The binder covered a surface of the cyanobacterial chromophore lyase CpcT/CpeT formed mostly by loops, with adjoining strand residues, where aromatic and aliphatic side chains lay among charged ones. None of these binders was made or assayed, and all structures and binding effects were computed.

Target sequence: MSEALLNQLATQMAGEFDNRQQSLADPTWFLHLRLWQRPLPSALLGEGYSFFIEQISVASGKPPYRQRILHLTSRDSHLWGQYYALPDPIAYSGAATQPDRLTSLTREDLIALPTCGVAIEYRPASQTFSARLPGDSLCSFTANGITAYVRLKFDLGPESPVPNSPLVLYLEDRGVDPDTGKPTWGPLMGPFQLVKQSAFALPG

Starting binder, a 69-residue minibinder: NDLLDELRELAREAAKAFKASEDGRSVTFEFRGQRVLARRPEFAPDADEHVLVEYGDRPLWVAFAAFLD

A model of the two together, with the target as the first chain:
């Protein structure tokens, strides 16, 4: 039931994702990204599955950025995703491909982001998990004295209903001006379409 | 379609104007009789690889690939 769906979600989330095909087809709107969702030890945040997430711009040659923690749980027969920040995320740059560097993380290192939780629904017809902020809420967090407001969502599922279709993470994070509702950054011509390239084993 | 072609043309003009700017943060330019603002957002995960273009009420997020050519 929800425990089996939580395991399925975590299994599908765990891996390396890349939008090369999309970026080649439409380079004006879609930077070529590679993104890792690296499973963390079970003990870090208790029940559920935790991930260290970071990404690169493939063309830039710059180190991975946007380090964040996602904790997936089941509550009241619903799936939930809770984001956490790191106090010094740059210190962990590249750790998604060097997972031994993540074994030193402790719960005390993680900064809770209480407005940055997503409700996750499974759609059996398309075999897709859909993650959305509750209602019209925004995820907010403060870094370097600046408070950012983000509308975040993702979908994870097969590209099409045909057998052996690739698994795709549709990612759409947008910065928003909370006073005007206008976008301040992020994809506006549709989501990034990150095709799963390889899987990481879940812990345990 | 004509709207997508127009927006791609705008993105190229924004990239050209931004490359010519001394500021590296923002520039205004003319496009089809309108004043257009292109700027780097103050906080964004990919701020150095994208430019936000404000075209009337239509914001655009232009990837840096348009700036490399």
């Amino acid at each position: 039931m929800s425990e089996a769906l939580l395991n399925q979600l975590a299994t599908q989330m765990a891996g390396e994702f890349d939008n090369r095909q999309q970026s080649l087809a439409d380079p004006t709107w879609f930077l070529h990204l590679r993104l890792w969702q690296r499973p963390l030890p079970s003990a870090l945040l208790g029940e559920g599955y935790s991930f260290f997430i970071e990404q690169i711009s493939v063309a830039s040659g710059k180190p991975p950025y946007r380090q964040r923690i996602l904790h997936l749980t089941s509550r009241d027969s619903h799936l939930w995703g809770q984001y956490y920040a790191l106090p010094d995320p740059i210190a962990y740059s590249g750790a998604a491909t060097q997972p031994d560097r993540l074994t030193s993380l402790t719960r005390e290192d993680l900064i809770a982001l209480p407005t940055c939780g997503v409700a996750i629904e499974y759609r059996p017809a398309s075999q897709t998990f859909s993650a959305r902020l509750p209602g019209d809420s925004l995820c907010s967090f403060t870094a370097n004295g600046i408070t950012a407001y983000v509308r975040l969502k993702f979908d994870l599922g097969p590209e099409s209903p045909v057998p052996n279709s690739p698994l795709v993470l549709y990612l759409e994070d947008r910065g928003v001006d909370p006073d005007t509702g206008k976008p301040t950054w992020g994809p506006l011509m549709g989501p990034f379409q990150l095709v799963k390239q390889s899987a990481f084993a879940l812990p345990g | 379609n004509d709207l997508l072609d127009e927006l791609r043309e705008l993105a190229r003009e924004a990239a050209k104007a931004f490359k010519a700017s001394e500021d590296g943060r923002s520039v205004t330019f003319e496009f089809r009789g309108q004043r257009v603002l292109a700027r780097r957002p103050e906080f964004a995960p990919d701020a150095d690889e994208h430019v936000l273009v404000e075209y009337g009420d239509r914001p655009l997020w232009v990837a840096f690939a348009a700036f490399l050519d």

## Variant 1: A44P and A63P

Predicted affinity for the A44P/A63P variant fell sharply, and no reliable complex was obtained. The binder's loop residue A44 had rested against target W185, while A63, in strand 4, had touched target L31 and formed a backbone hydrogen bond with target T28. Proline lacks an amide hydrogen and restricts the backbone, so either mutation could have disrupted its site.

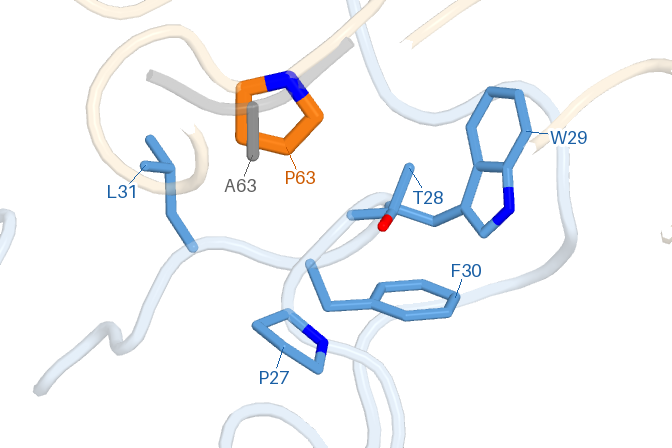
A63P near target T28, W29 and L31, with the old side chain gray, the new one orange and target residues blue. Here and below, any dashes link polar atoms that lie close in one sampled model; the text follows the consensus of the predictions, so the two can differ.

## Variant 2: L4M

In a word, the prediction for L4M was better. In the binder's first helix, L4 had only grazed target M189, whereas methionine lay against target W29. Its longer, flexible side chain probably reached the indole ring more easily. L4M was carried forward.

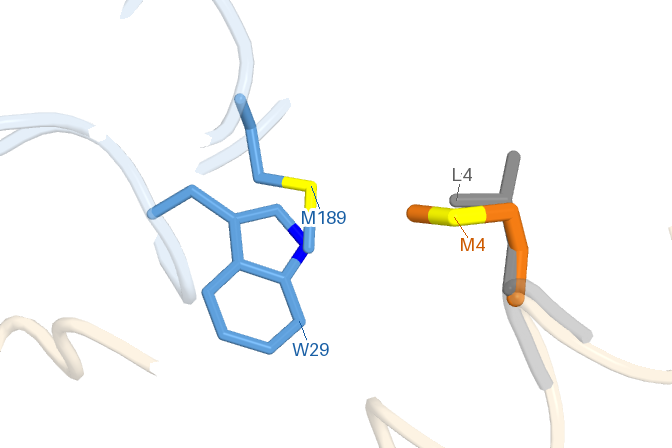
L4M with target W29 and M189.

## Variant 3: R8D and L60I

Next to the running best, the R8D/L60I variant was predicted to bind far worse, with no dependable binding mode. Binder R8, in helix 1, had formed a salt bridge with target D26, and binder L60, in strand 4, had contacted target W29. Placing an acid opposite D26 plausibly turned attraction into repulsion, although L60I may have contributed.

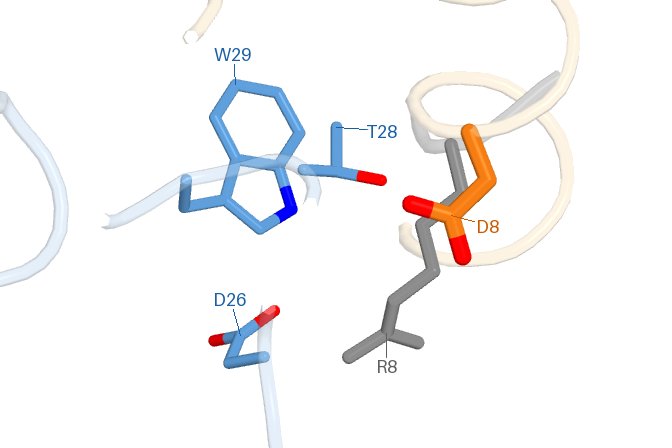
R8D with target D26, T28 and W29.

## Variant 4: L7N and L60A

Predicted affinity for L7N/L60A dropped steeply, and the binder could not be placed reliably. Both leucines had lain against target W29, one from helix 1 and the other from strand 4. Polar asparagine and short alanine together probably removed much of the ring's hydrophobic cover.

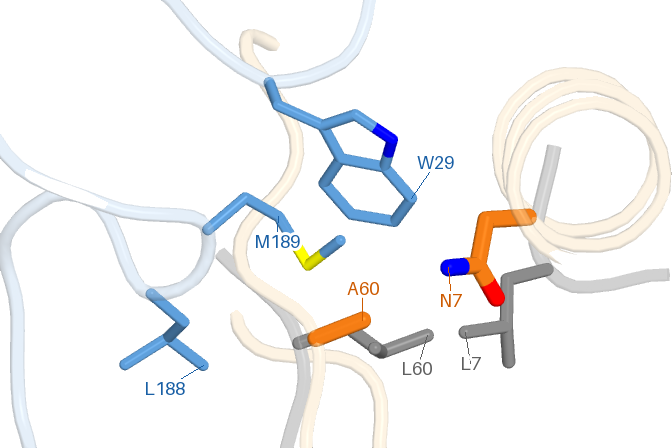
L7N and L60A with target W29, L188 and M189.

## Variant 5: F43L

The computed verdict on F43L was far worse, and no credible complex emerged. In the running best, this binder loop residue had made only marginal contact with target I146 and W185, too little to explain the loss. The aromatic ring may have helped shape the loop.

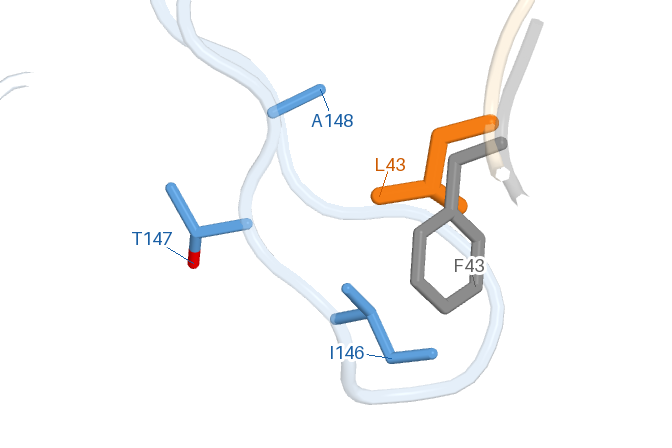
F43L with target I146, T147 and A148.

## Variant 6: R8I

Compared with the running best, R8I was predicted to bind worse. The salt bridge to target D26 disappeared, and isoleucine merely brushed target T28 and W29. Binder A63 also lost contact with target L31. Together with the R8D/L60I result, this suggested a preference for positive charge opposite D26.

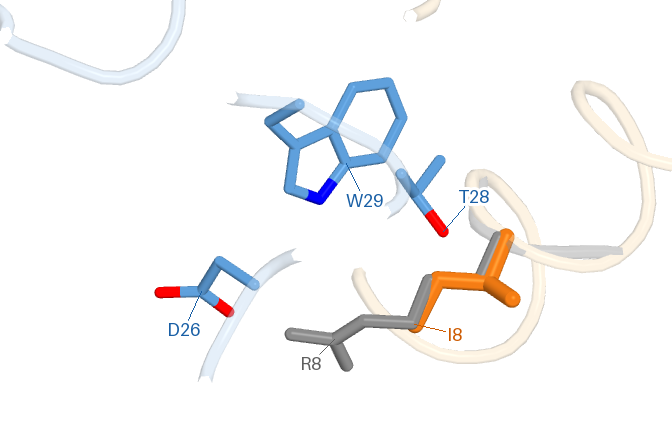
R8I with target D26, T28 and W29.

## Variant 7: L60I and A63V

Predicted affinity for L60I/A63V went down. Binder I60 still met target W29, and V63 kept the backbone hydrogen bond to target T28 while spreading its contact from L31 to T28, W29 and F30. Elsewhere, binder D46 gained contact with target L31 and binder E49 drew away from target S57. The contacts did not clearly explain the decline.

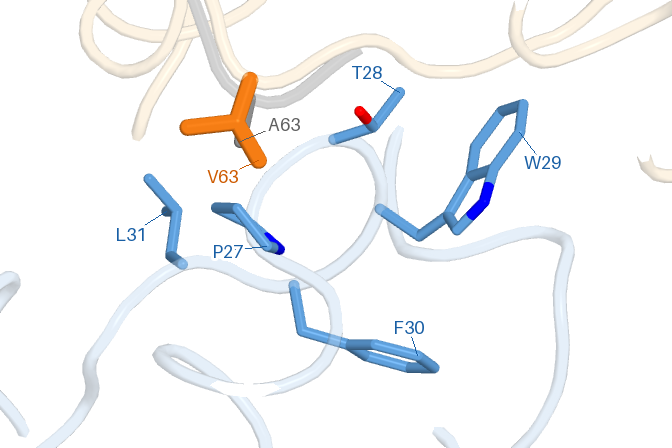
A63V with target T28, W29, F30 and L31.

## Variant 8: A63V and A66D

The prediction for A63V/A66D was essentially neutral. Valine made the same broadened contacts, while aspartate gave up the faint touch of binder loop residue A66 on target P27. Binder L52 and W61 lost contact with target T184 and L188, respectively. The apparent tolerance of valine made L60I the likelier liability in the previous variant, though neither was tested alone. The running best was unchanged.

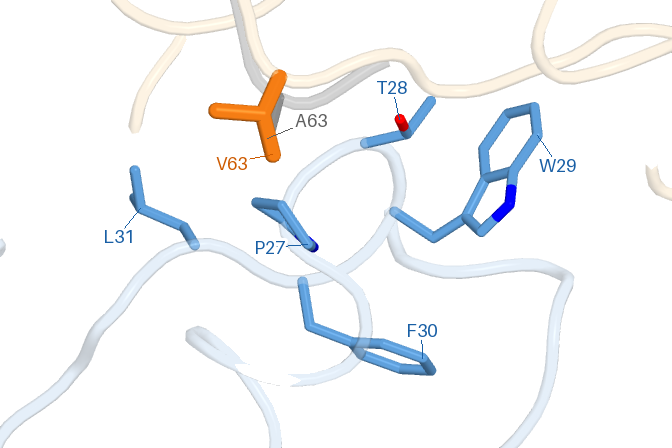
A63V with target P27, T28, W29, F30 and L31.

## Variant 9: D46T and D48L

Against the running best, D46T/D48L was predicted to bind far worse, and its placement was unreliable. In the binder's loop, D46 had hydrogen-bonded to target Y65, and D48 had formed a salt bridge with target K62. Leucine cannot pair with lysine, and threonine offers a different hydrogen-bonding geometry, so either change could have been responsible.

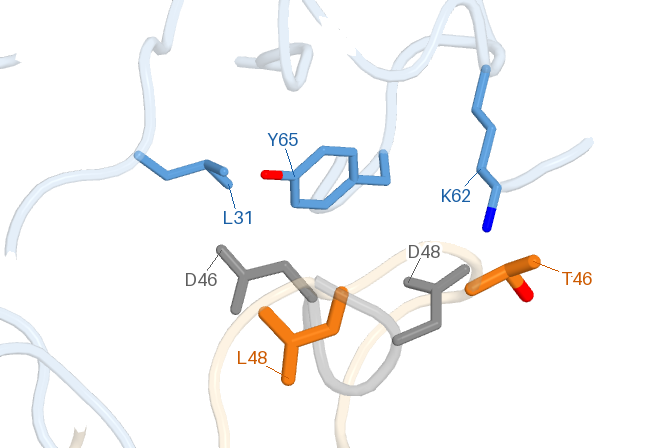
D46T and D48L laid onto the earlier design's pose, with target L31, K62 and Y65.

## Variant 10: A44S

Predicted affinity for A44S stayed about the same. Serine sat against target W185 as alanine had, suggesting that this loop position could accommodate a small hydroxyl group without benefiting from it. The mutation was not retained.

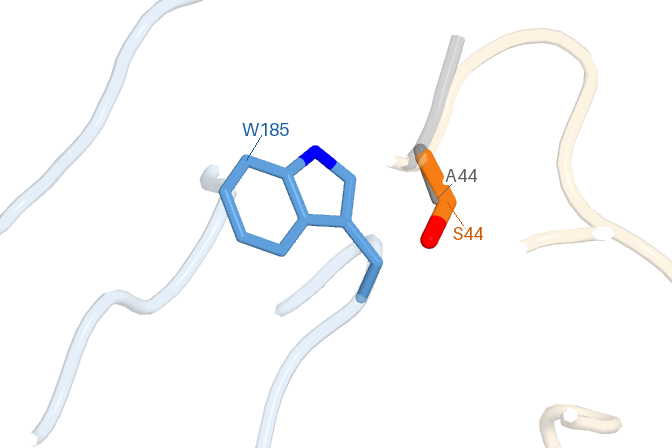
A44S with target W185.

## Variant 11: L52F

The modelled outcome for L52F was an improvement. In binder strand 3, leucine had contacted target T184, and phenylalanine extended this to P183 and W185. The larger, flat ring probably covered this proline- and tryptophan-containing loop more fully. L52F joined L4M in the running best.

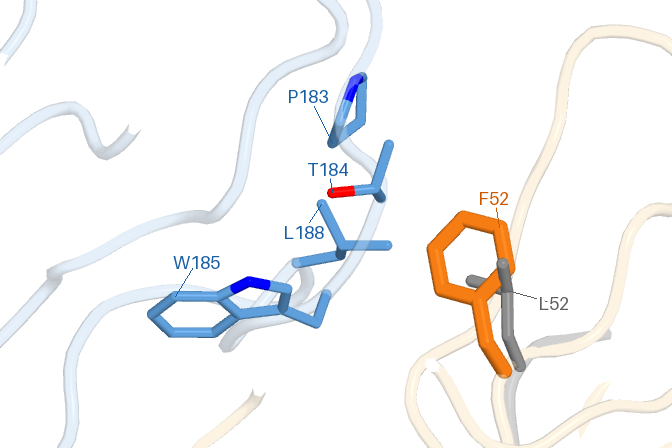
L52F with target P183, T184, W185 and L188.

## Variant 12: P59Y and W61Q

Next to the running best, P59Y/W61Q was predicted to bind better. In binder strand 4, P59 had touched target L188, whereas tyrosine lay along target K182 and P183. Binder W61 had spanned target W185 through L188, while glutamine contacted G186 and hydrogen-bonded to its backbone. Binder F52 now reached target L188, although M4 lost contact with target W29.

A polar group suited to the exposed glycine backbone, with aromatic cover nearby, may have outweighed the lost tryptophan surface. The mutations were not tested separately, and both were carried forward.

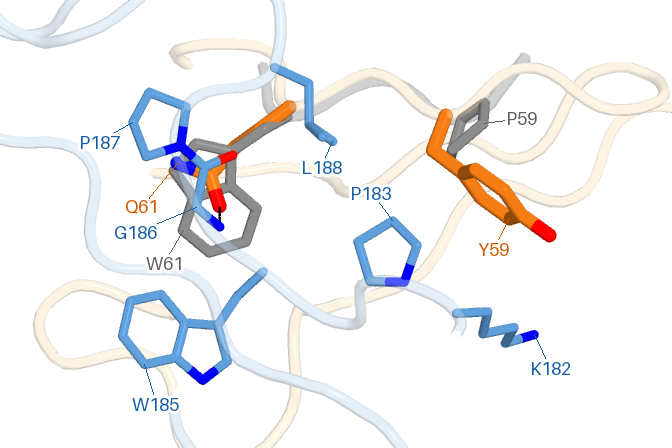
P59Y and W61Q with target K182, P183, W185, G186 and L188.

## Variant 13: D2P and A15V

Predicted affinity for D2P/A15V was roughly unchanged. Neither position in binder helix 1 engaged the target consistently before or after mutation, which probably explained the tolerance. Binder M4 regained contact with target W29, but neither mutation was kept.

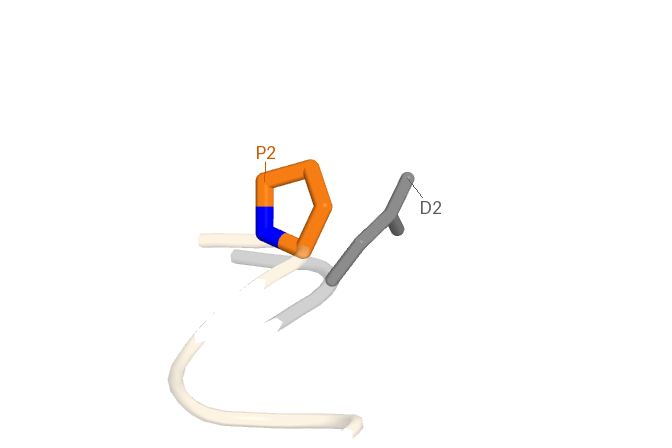
D2P, with no target residue close enough to be drawn.

## Variant 14: E42D

In brief, the prediction for E42D was worse. Both acids only skimmed target T184 and W185, but the neighboring binder residue P41 lost contact with W185. Shortening the side chain may have shifted the binder's loop even though the charge was preserved.

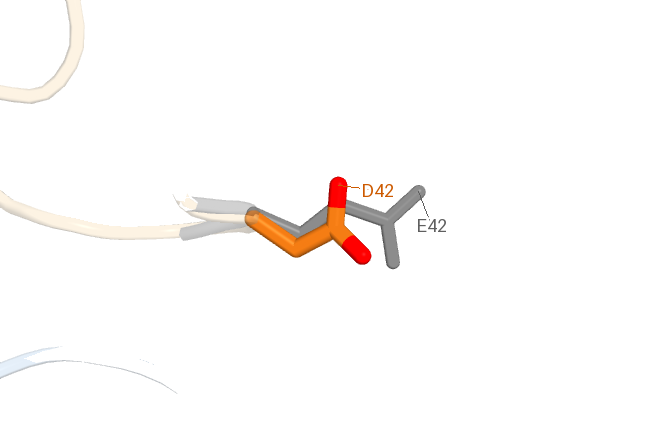
E42D, with no target residue close enough to be drawn.

## Variant 15: L37R and D46H

Relative to the running best, L37R/D46H was predicted to bind far worse. Binder position 37, in strand 2, stayed clear of the target. Histidine kept the contacts of D46 with target L31 and Y65, including the hydrogen bond, and also reached L33, while binder P41 lost target W185. These changes seemed small for such a decline, which might have reflected the lost negative charge or a disturbance of the fold by arginine.

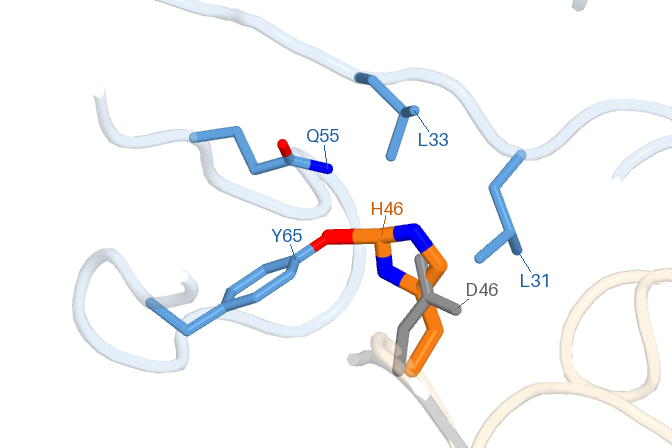
D46H with target L31, L33, Q55 and Y65.

## Variant 16: V27A and H50I

Predicted affinity for V27A/H50I decreased. Binder position 27, in strand 1, made no persistent target contact, and position 50, in strand 3, touched target L31 as either histidine or isoleucine. The contacts left the result unexplained, though altered packing within the binder was possible.

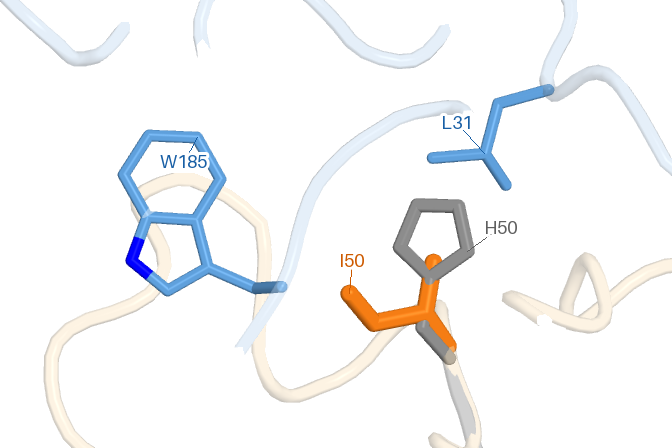
H50I with target L31 and W185.

## Variant 17: L7F

The computed effect of L7F was about neutral. Phenylalanine met target W29 from helix 1 just as leucine had, suggesting that either hydrophobic side chain could cover the indole. Leucine was retained.

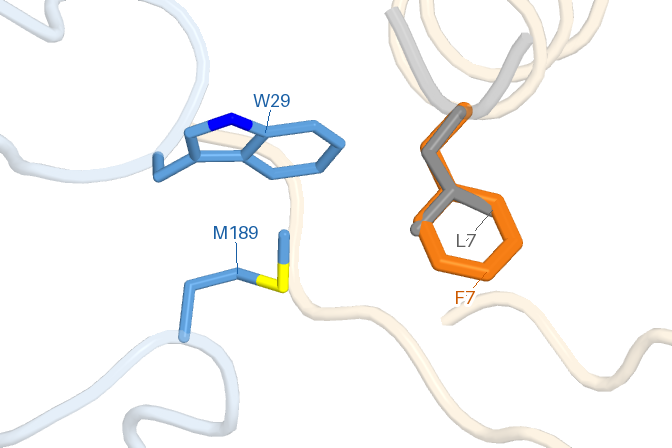
L7F with target W29 and M189.

## Variant 18: D46H and A65P

Beside the running best, D46H/A65P was predicted to bind far worse. Histidine again preserved the hydrogen bond to target Y65, this time also touching S57. Proline at binder loop position 65, previously out of contact, grazed target L31, while binder A66 and F67 lost target P27 and T28, respectively. Binder F43 gained a backbone hydrogen bond to target W185. Proline may have redirected the binder's tail, but every variant replacing D46 had fared much worse, always alongside another mutation.

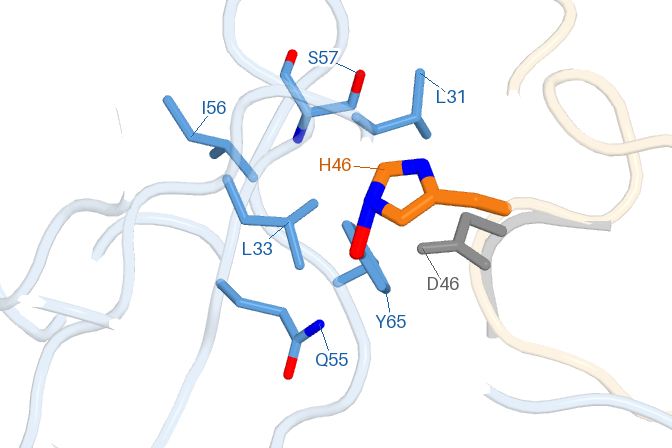
D46H with target L31, L33, S57 and Y65.

## The best design and the target's preferences

The best design carried L4M, L52F, P59Y and W61Q. It was predicted to bind far better than the starting binder, with a confidently modelled interface.

Final binder: NDLMDELRELAREAAKAFKASEDGRSVTFEFRGQRVLARRPEFAPDADEHVFVEYGDRYLQVAFAAFLD

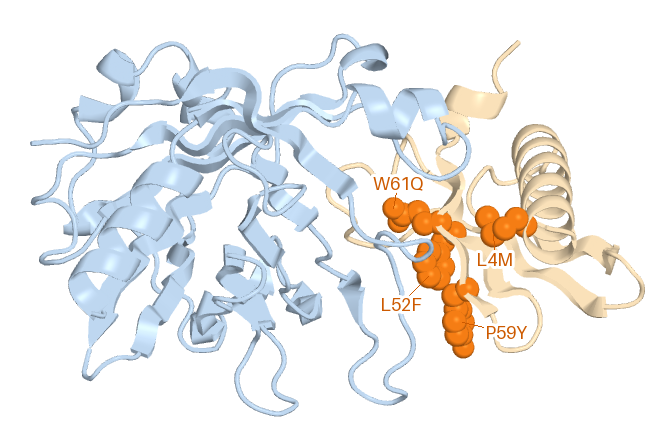
The final complex, with the target pale blue, the binder pale orange and side chains that differ from the start as orange spheres.

The predictions favored hydrophobic cover around target W29, with leucine or phenylalanine at binder position 7 and leucine at 60. Methionine was preferred at 4, though it finally lay against target M189. Along the target loop from K182 to L188, they favored binder F52 and the pairing of aromatic Y59 with hydrogen-bonding Q61. They also favored keeping binder R8 opposite target D26 and, on evidence from double mutants only, D46 at target Y65 and D48 at K62. Small residues suited binder position 44, against target W185, and position 63, whose backbone bonded to target T28.

The predictions argued against removing those charges, replacing F43 with leucine or shortening E42. Variants with proline at 44 and 63 or at 65, or with isoleucine at 50 or 60, were also disfavored, although none of those mutations was isolated.